# Changing a minibinder against a Pseudonocardiaceae VOC domain-containing protein

The target is a VOC domain-containing protein from Pseudonocardiaceae.

Target sequence: MTVASRPLKVNGVMLDCRDPLELARFYSALLGWPTIEGGADDEWVTLHDPAGGPSVCFQRSPNYEPPTWPNPERQQMLHLDIDVDDLVSGHEHALRVGARPLEIRKLEPGSGFNVYADPAGHPFCLVAG

Starting binder: GLPLDEELIRRYFRIYADYILEQGDDELKELARRFVAAYEAGDEEEAEEVREYLAPYLGLKFDDEEEEAAYAERFFELLAKFLKEKLEAQQ

The two are predicted to dock like this:
Amino acid sequence: MTVASRPLKVNGVMLDCRDPLELARFYSALLGWPTIEGGADDEWVTLHDPAGGPSVCFQRSPNYEPPTWPNPERQQMLHLDIDVDDLVSGHEHALRVGARPLEIRKLEPGSGFNVYADPAGHPFCLVAG
Amino acid sequence: GLPLDEELIRRYFRIYADYILEQGDDELKELARRFVAAYEAGDEEEAEEVREYLAPYLGLKFDDEEEEAAYAERFFELLAKFLKEKLEAQQ
């Protein structure tokens, strides 16, 4: 297959971590995506988008060290932007499922974003509007 | 912006108290216990010291010093109240 034949698709994004199943369960609860492929001893666990879009995947890394964002010592390379209907309920949901608040600038209705870390320390944003 | 609405502020800091005591590591939980003890004792110097260690865990970013000041009076008072309530419920 060549790129010239048809557009390619992003199959998914990979997040390094020490415990793929544990991290997959966090995102399953955060995103409301029920389908996890893989188990506790697997090196690679996949969380499937019920709408058929790209997966969020988790790979065991024995030397994993979390980003230190916003401190620059260990920079993030990329992060997820996750749409929510509103930042107030999104914030409550994120904290309830175990996200750590990193930069919370908008806790009222309207468009904007807030920054969190997952249990492995990866920054991600909840975005409204 | 961060809200000044009393009902919304109370809702948020109850969620923060739950987060700290249910999701926090041992260090964060110990900071919470220290904070409640300092607040109960009226030990303003200890409460302020513990507050500085707690604040990064809350992630709150203010647009300016006026917004931060408006929150300061209520923020840690409500957090201490809700942390105390949750700690007592765990006994």
């Amino acid at each position: 297959m060549t790129v010239a034949s048809r557009p390619l698709k992003v199959n998914g994004v990979m997040l390094d971590c020490r415990d793929p199943l544990e991290l997959a369960r966090f995102y399953s609860a955060l995103l409301g995506w029920p389908t996890i492929e893989g188990g506790a001893d697997d090196e690679w666990v996949t969380l499937h988008d019920p709408a058929g879009g790209p997966s969020v995947c988790f790979q065991r890394s024995p030397n994993y060290e979390p980003p230190t964002w916003p401190n620059p010592e260990r920079q993030q390379m990329l992060h997820l932007d996750i749409d929510v209907d509103d930042l107030v309920s999104g914030h409550e949901h994120a904290l309830r499922v175990g996200a750590r608040p990193l930069e919370i600038r908008k806790l009222e209705p309207g468009s904007g974003f807030n920054v969190y870390a997952d249990p492995a320390g990866h920054p991600f944003c909840l975005v409204a509007g | 912006g961060l809200p000044l609405d009393e009902e919304l502020i109370r809702r948020y800091f109850r969620i923060y108290a739950d987060y700290i005591l249910e999701q926090g590591d041992d260090e964060l939980k110990e900071l919470a216990r220290r904070f409640v003890a300092a607040y109960e004792a009226g030990d303003e110097e200890e409460a302020e010291e513990v507050r500085e260690y707690l604040a990064p865990y809350l992630g709150l970013k203010f647009d300016d010093e006026e917004e931060e000041a408006a929150y300061a009076e209520r923020f840690f008072e409500l957090l201490a109240k809700f942390l105390k309530e949750k700690l007592e419920a765990q006994q």

All structures and binding outcomes here come from computation, and none from experiment.

## Step 1: Y16F/Y57E

Y16, in the binder's first helix, rests against target H91 and L95, while Y57, in its third helix, grazes target P101. The changes bring a large predicted gain, and both are carried forward.

F16 lies against target H91 and I104, and E57 still grazes P101. Binder L8 picks up target P109 and binder R11 gains V88 and a hydrogen bond to S89, while I15 loses L95. Removing the hydroxyl may suit the largely nonpolar surroundings of position 16, though neither change is tested alone.

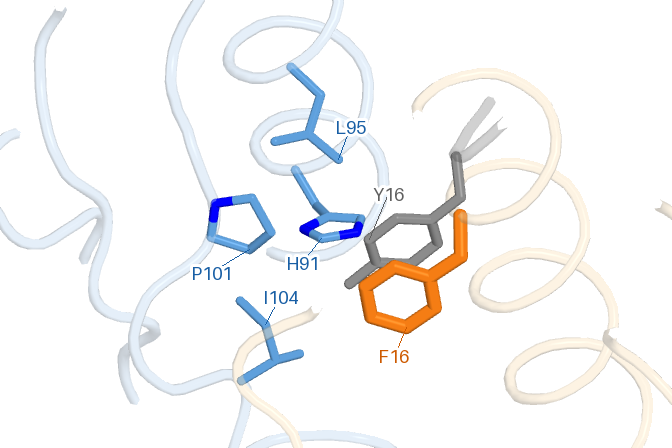
Y16F beside target H91, L95, P101 and I104, with the old side chain gray, the new one orange and target residues blue. These views use one predicted model apiece and draw its polar contacts as dashes; the text follows the consensus of the predictions, so the two can differ.

## Step 2: I15A/F16H

Binder I15 touches H91 and E92 on a target helix, and its neighbor F16 touches H91 and I104. The variant is predicted to bind much worse than the best design so far.

A15 retains only E92. H16 hydrogen-bonds to target H91 and meets L95 and P101, but loses I104. The new bond probably cannot repay the loss of nonpolar surface.

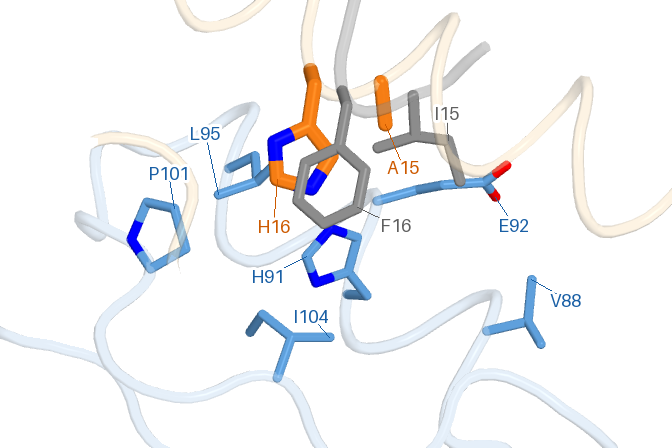
I15A/F16H with target H91, E92, L95, P101 and I104.

## Step 3: I9L/P56L

I9, in the binder's first helix, brushes target L107, and P56, in the third, has no lasting target contact. The result is a large predicted loss.

The binder can no longer be placed reliably on the target. Such marginal contacts do not explain this, although replacing proline might alter the binder's own shape.

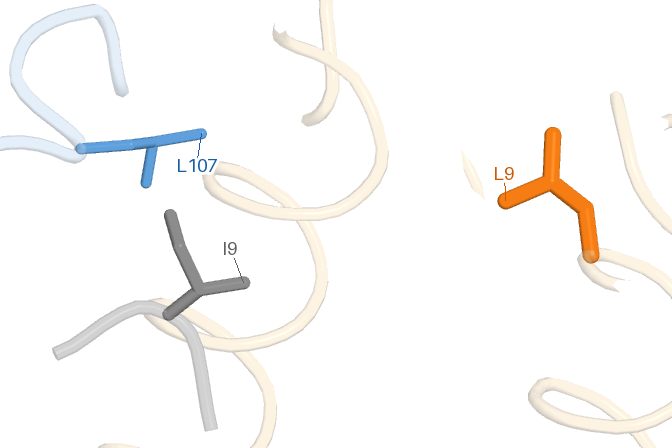
I9L, overlaid on the earlier design's pose, near target L107.

## Step 4: I9M/Y12V

Beside the marginal I9 position, binder Y12 lies among target V88, H91, I104 and L107 and hydrogen-bonds to N114 and the K106 backbone. Predicted binding is about unchanged, and the changes are not kept.

V12 touches only L107, and M9 makes no lasting contact. However, binder G1 forms backbone hydrogen bonds with target R105 and L107, and binder L2 settles against L107. These contacts from the chain's tip may offset those of the lost ring.

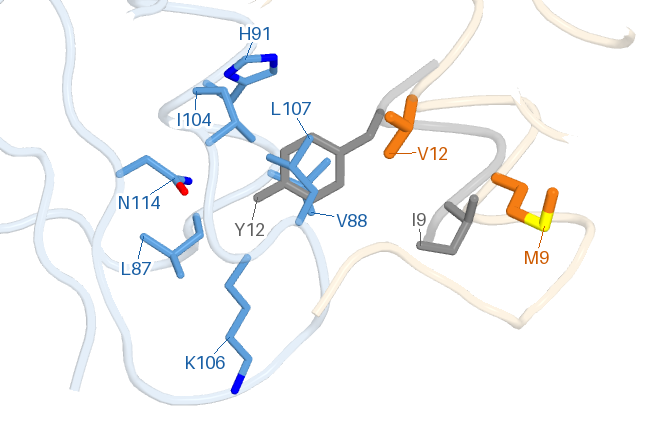
I9M/Y12V with target V88, H91, I104, K106, L107 and N114.

## Step 5: Y19R/E22D

Binder Y19, further along the first helix, lies against target L95 and P101, and binder E22 forms a salt bridge with target R96. The modelled interface deteriorates sharply.

No dependable binding arrangement emerges. Arginine may suit the nonpolar patch poorly, and the shorter aspartate may struggle to reach R96.

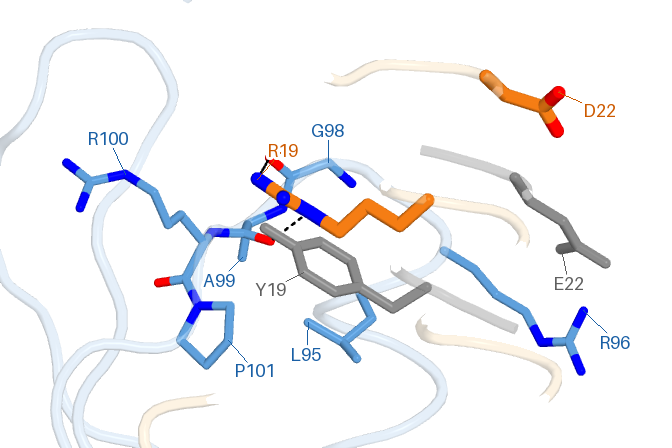
Y19R/E22D near target L95, R96 and P101.

## Step 6: Y19W/L58V

The ring covering target L95 and P101 grows, while L58, which grazes P101 and I104 from the binder's third helix, shrinks. This pair is predicted to bind far worse.

The binder's position becomes uncertain. Tryptophan may fit differently from tyrosine despite being aromatic, and valine, branched next to the backbone, is less suited to a helix than leucine.

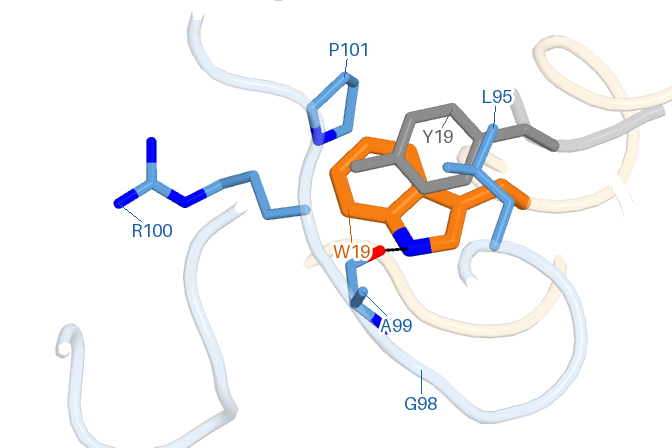
Y19W beside target L95, R100 and P101.

## Step 7: E57L/G59K

Binder E57 skims target P101, and G59, in the following loop, makes a backbone hydrogen bond with target I104. A large predicted loss follows.

L57 still skims P101, and K59 keeps the bond while adding P101 and L102. But the binder shifts: its L2 and P3 gain contacts, its L8 leaves target V88 and P109, and its R11 loses the bond to S89. Accommodating a side chain at 59 may pull the first helix out of place.

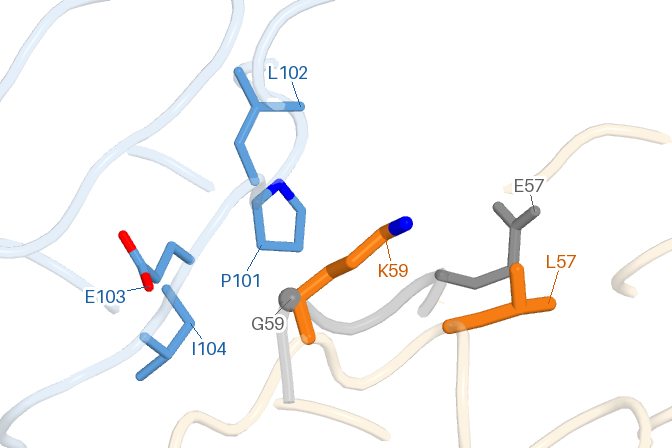
E57L/G59K with target P101, L102, E103 and I104.

## Step 8: D5E/L58Y

D5, in the binder's opening loop, rests against target P109, while binder L58 lightly touches P101 and I104. Predicted binding is much worse.

The model offers no trustworthy placement. Tyrosine could crowd position 58, or the longer acid could disturb the start of the first helix.

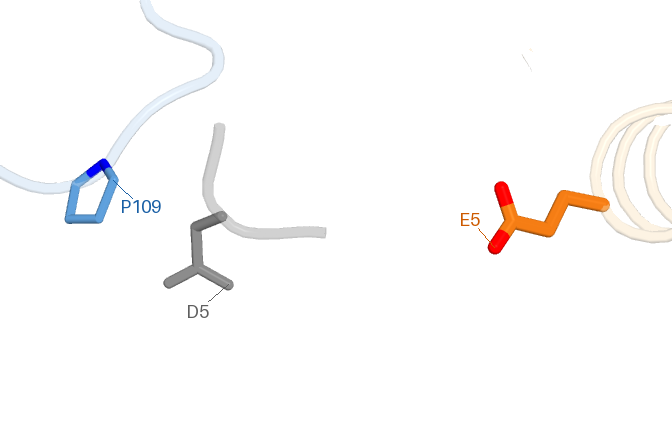
D5E, overlaid on the earlier design's pose, beside target P109.

## Step 9: I15K/L58W

Binder I15 sits against target H91 and E92, and binder L58 borders P101 and I104. The modelled interface deteriorates greatly.

The docking is too uncertain to assign contacts. Lysine might seem a natural partner for E92, but any attraction may be outweighed by losing isoleucine's compact shape or adding bulk at 58.

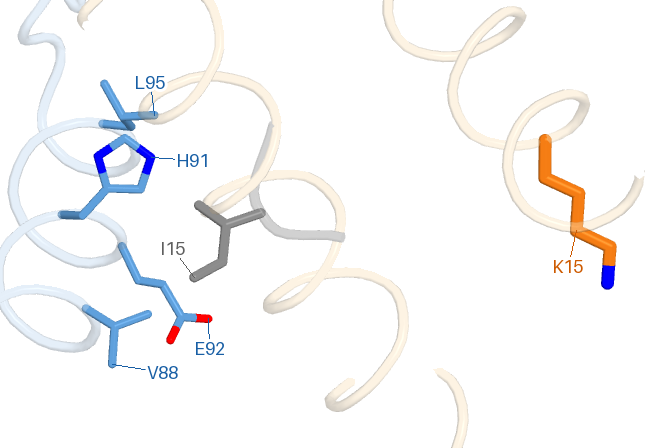
I15K, overlaid on the earlier design's pose, near target V88, H91, E92 and L95.

## Step 10: Y12F/Y19M

Binder Y12 loses its hydroxyl at the site where it bonds to target K106 and N114, and Y19 loses its ring over L95 and P101. The outcome is a large predicted loss.

No reliable complex is found. Since the valine variant held level without Y12's hydrogen bonds, suspicion falls more on position 19, though phenylalanine may not permit the same compensation.

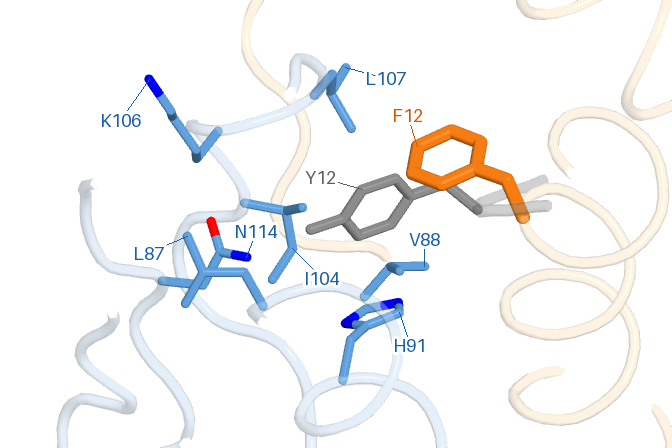
Y12F, overlaid on the earlier design's pose, among target V88, H91, I104, K106, L107 and N114.

## Step 11: L58Q/L60N

Both binder leucines graze target I104, and L58 also grazes P101. The variant is predicted to bind far worse.

Its placement is unresolved. The light contacts explain little, but these leucines may support the binder's loop around G59 in a way polar amides cannot.

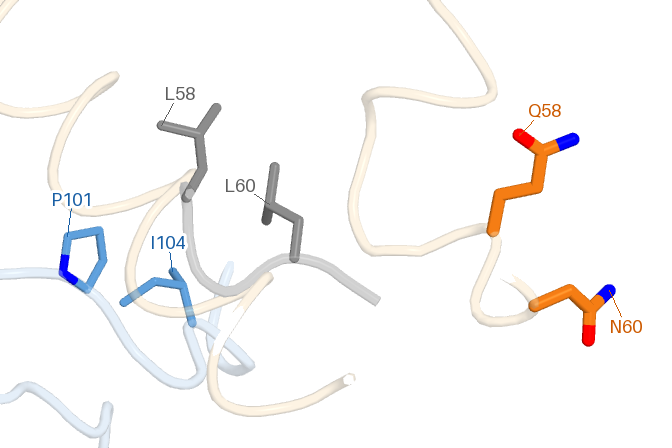
L58Q/L60N, overlaid on the earlier design's pose, near target P101 and I104.

## Step 12: Y19L/P56M

Binder Y19 covers target L95 and P101, whereas binder P56 has no persistent partner on the target. The modelled interface deteriorates markedly.

The binder finds no well-defined position. Leucine is nonpolar but lacks the flat face that a ring presents to proline. Losing P56, as in step 3, may also contribute.

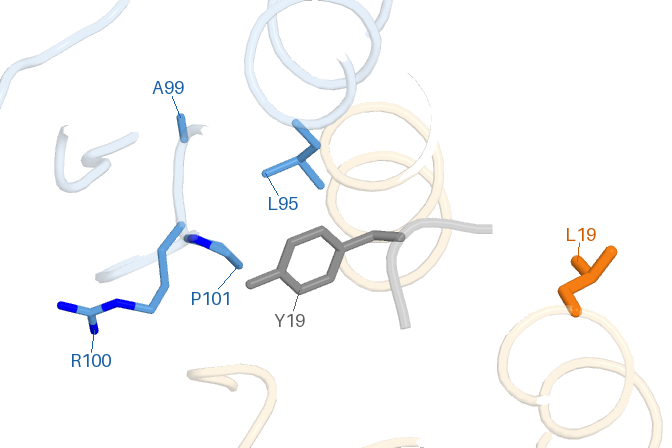
Y19L, overlaid on the earlier design's pose, beside target L95 and P101.

## Step 13: L8R/I15N

Binder L8 nestles among target V88, L107, E108 and P109, and binder I15 meets H91 and E92. Together the changes give a large predicted loss.

The bound arrangement is in doubt. Charged and polar groups probably serve poorly on this nonpolar face of the first helix, even with target acids nearby.

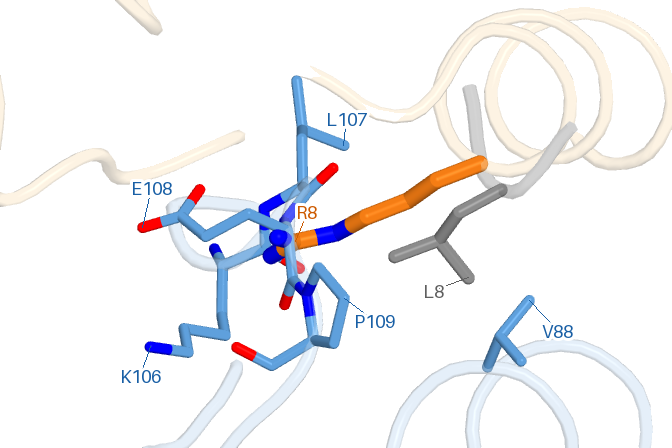
L8R, overlaid on the earlier design's pose, with target V88, L107, E108 and P109.

## Step 14: F16L/Q23Y

Binder F16 contacts target H91 and I104, and Q23, later in the same helix, hydrogen-bonds to the backbone of target R96. The design is predicted to bind much worse.

It cannot be docked with confidence. Leucine may fill the phenylalanine's space poorly, and tyrosine may be unable to reproduce glutamine's bond.

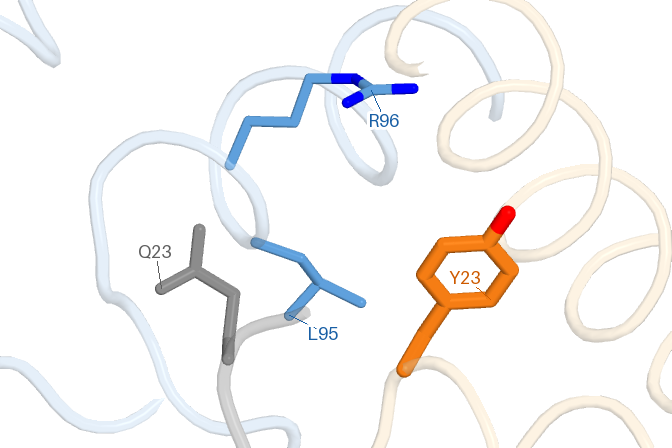
Q23Y, overlaid on the earlier design's pose, near target L95 and R96.

## Step 15: R11N/Y19Q

Binder R11 lies against target V88, hydrogen-bonds to S89 and forms a salt bridge with E92, while binder Y19 covers L95 and P101. Predicted binding falls steeply.

No convincing complex results. Asparagine lacks arginine's reach and charge, and glutamine lacks the ring, so either could be responsible.

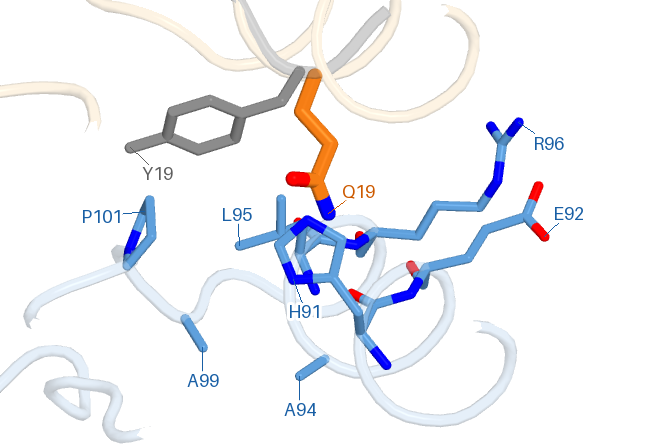
Y19Q, overlaid on the earlier design's pose, near target H91, L95, R96 and P101.

## Step 16: R11Q/G59I

These changes replace the binder arginine that meets target V88, S89 and E92, and the glycine bonded to the I104 backbone. The modelled interface deteriorates severely.

Where the binder sits is unclear. Glutamine cannot form a salt bridge, and isoleucine, like lysine before it, may need room that the loop position lacks.

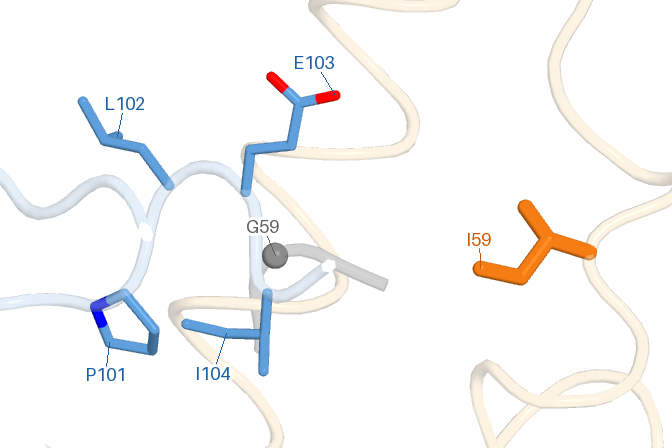
G59I, overlaid on the earlier design's pose, beside target P101, L102, E103 and I104.

## Step 17: Y12I/Y19E

Binder Y12 fills the space among target V88, H91, I104 and L107, and binder Y19 lies over L95 and P101. The pair brings a large predicted loss.

The prediction settles on no reliable placement. With the similar valine tolerated at 12 in step 4, an acid against the nonpolar patch at 19 is the likelier cause.

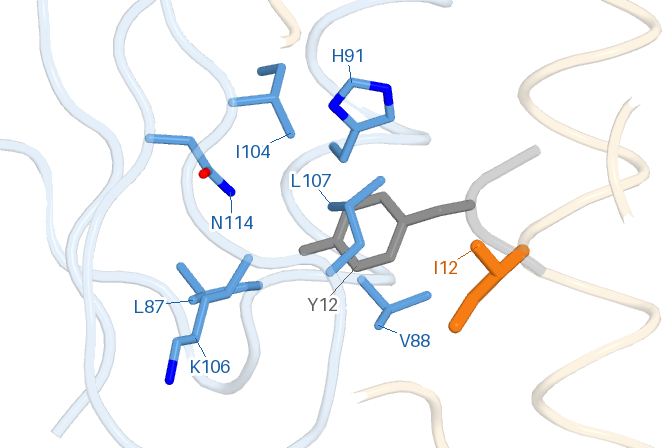
Y12I with target V88, H91, I104, K106, L107 and N114.

## Step 18: K61R/F75L

K61, in the binder loop after the third helix, brushes target P70, and F75, in the fourth helix, makes no lasting target contact. The variant is predicted to bind better, and both changes are carried forward.

R61 hydrogen-bonds to the backbone of L102 in a target strand, and L75 grazes target L107. Arginine's guanidinium group is a good donor and may secure the loop, but the credit cannot be divided between the changes.

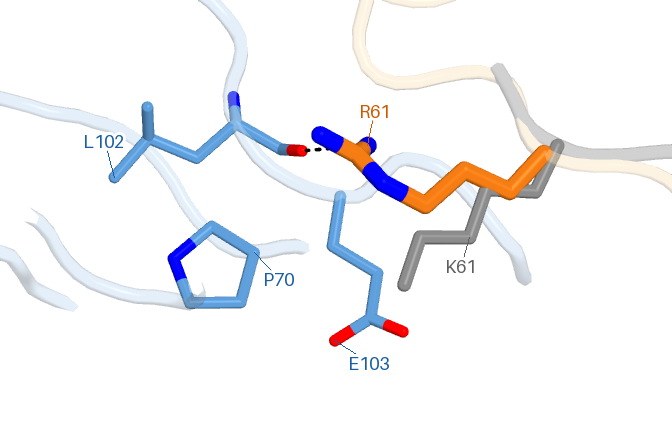
K61R with target P70, L102 and E103.

## Step 19: L4I/Q23H

Binder L4, in the opening loop, has no stable target contact, and binder Q23 now only skims target L95 and R96. The variant is predicted to bind far worse than the best design so far.

Its position on the target is uncertain, and these faint contacts do not explain why.

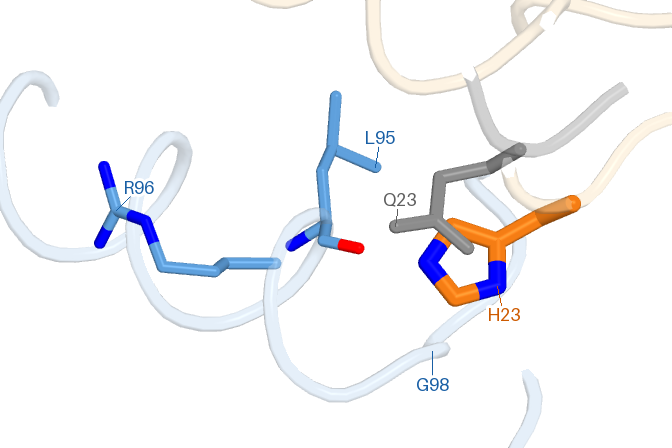
Q23H near target L95, R96 and G98.

## What the target wants from a binder

The best design overall carries Y16F/Y57E/K61R/F75L. It has a confidently modelled interface and is predicted to bind far better than the starting design.

Final binder: GLPLDEELIRRYFRIFADYILEQGDDELKELARRFVAAYEAGDEEEAEEVREYLAPELGLRFDDEEEEAAYAERLFELLAKFLKEKLEAQQ

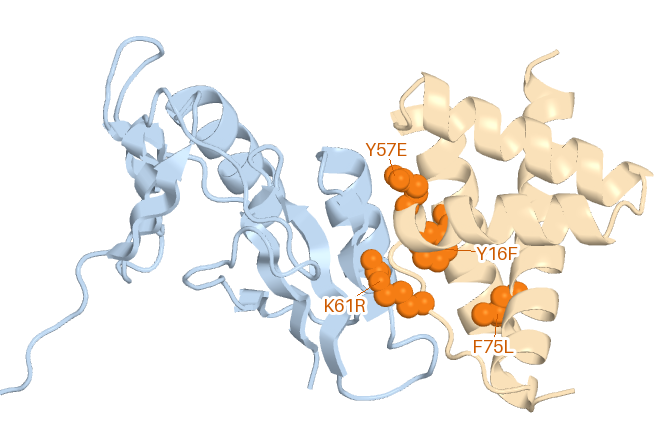
The final complex, with the target pale blue, the binder pale orange and side chains that differ from the start as orange spheres.

The predictions favor a binder helix with a largely nonpolar face. Leucine at 8 meets target V88, L107 and P109, isoleucine at 15 meets H91 and E92, and phenylalanine at 16 meets H91 and I104. Tyrosine at 19 covers L95 and P101, and every variant replacing it brings a large predicted loss. Tyrosine at 12 combines nonpolar contact with hydrogen bonds to target K106 and N114, although one valine variant holds level. Arginine is favored at 11, where it retains contact with V88 in the final model.

The binder's loop supplies a second attachment, with glycine at 59 bonding to the target's I104 backbone and arginine at 61 to the L102 backbone.

The predictions argue against polar or charged replacements at 8, 15, 16 and 19, a bulky side chain at 59, and replacing P56, L58 or Q23, however light their contacts. Because every change comes paired with another, these preferences for individual positions remain inferences.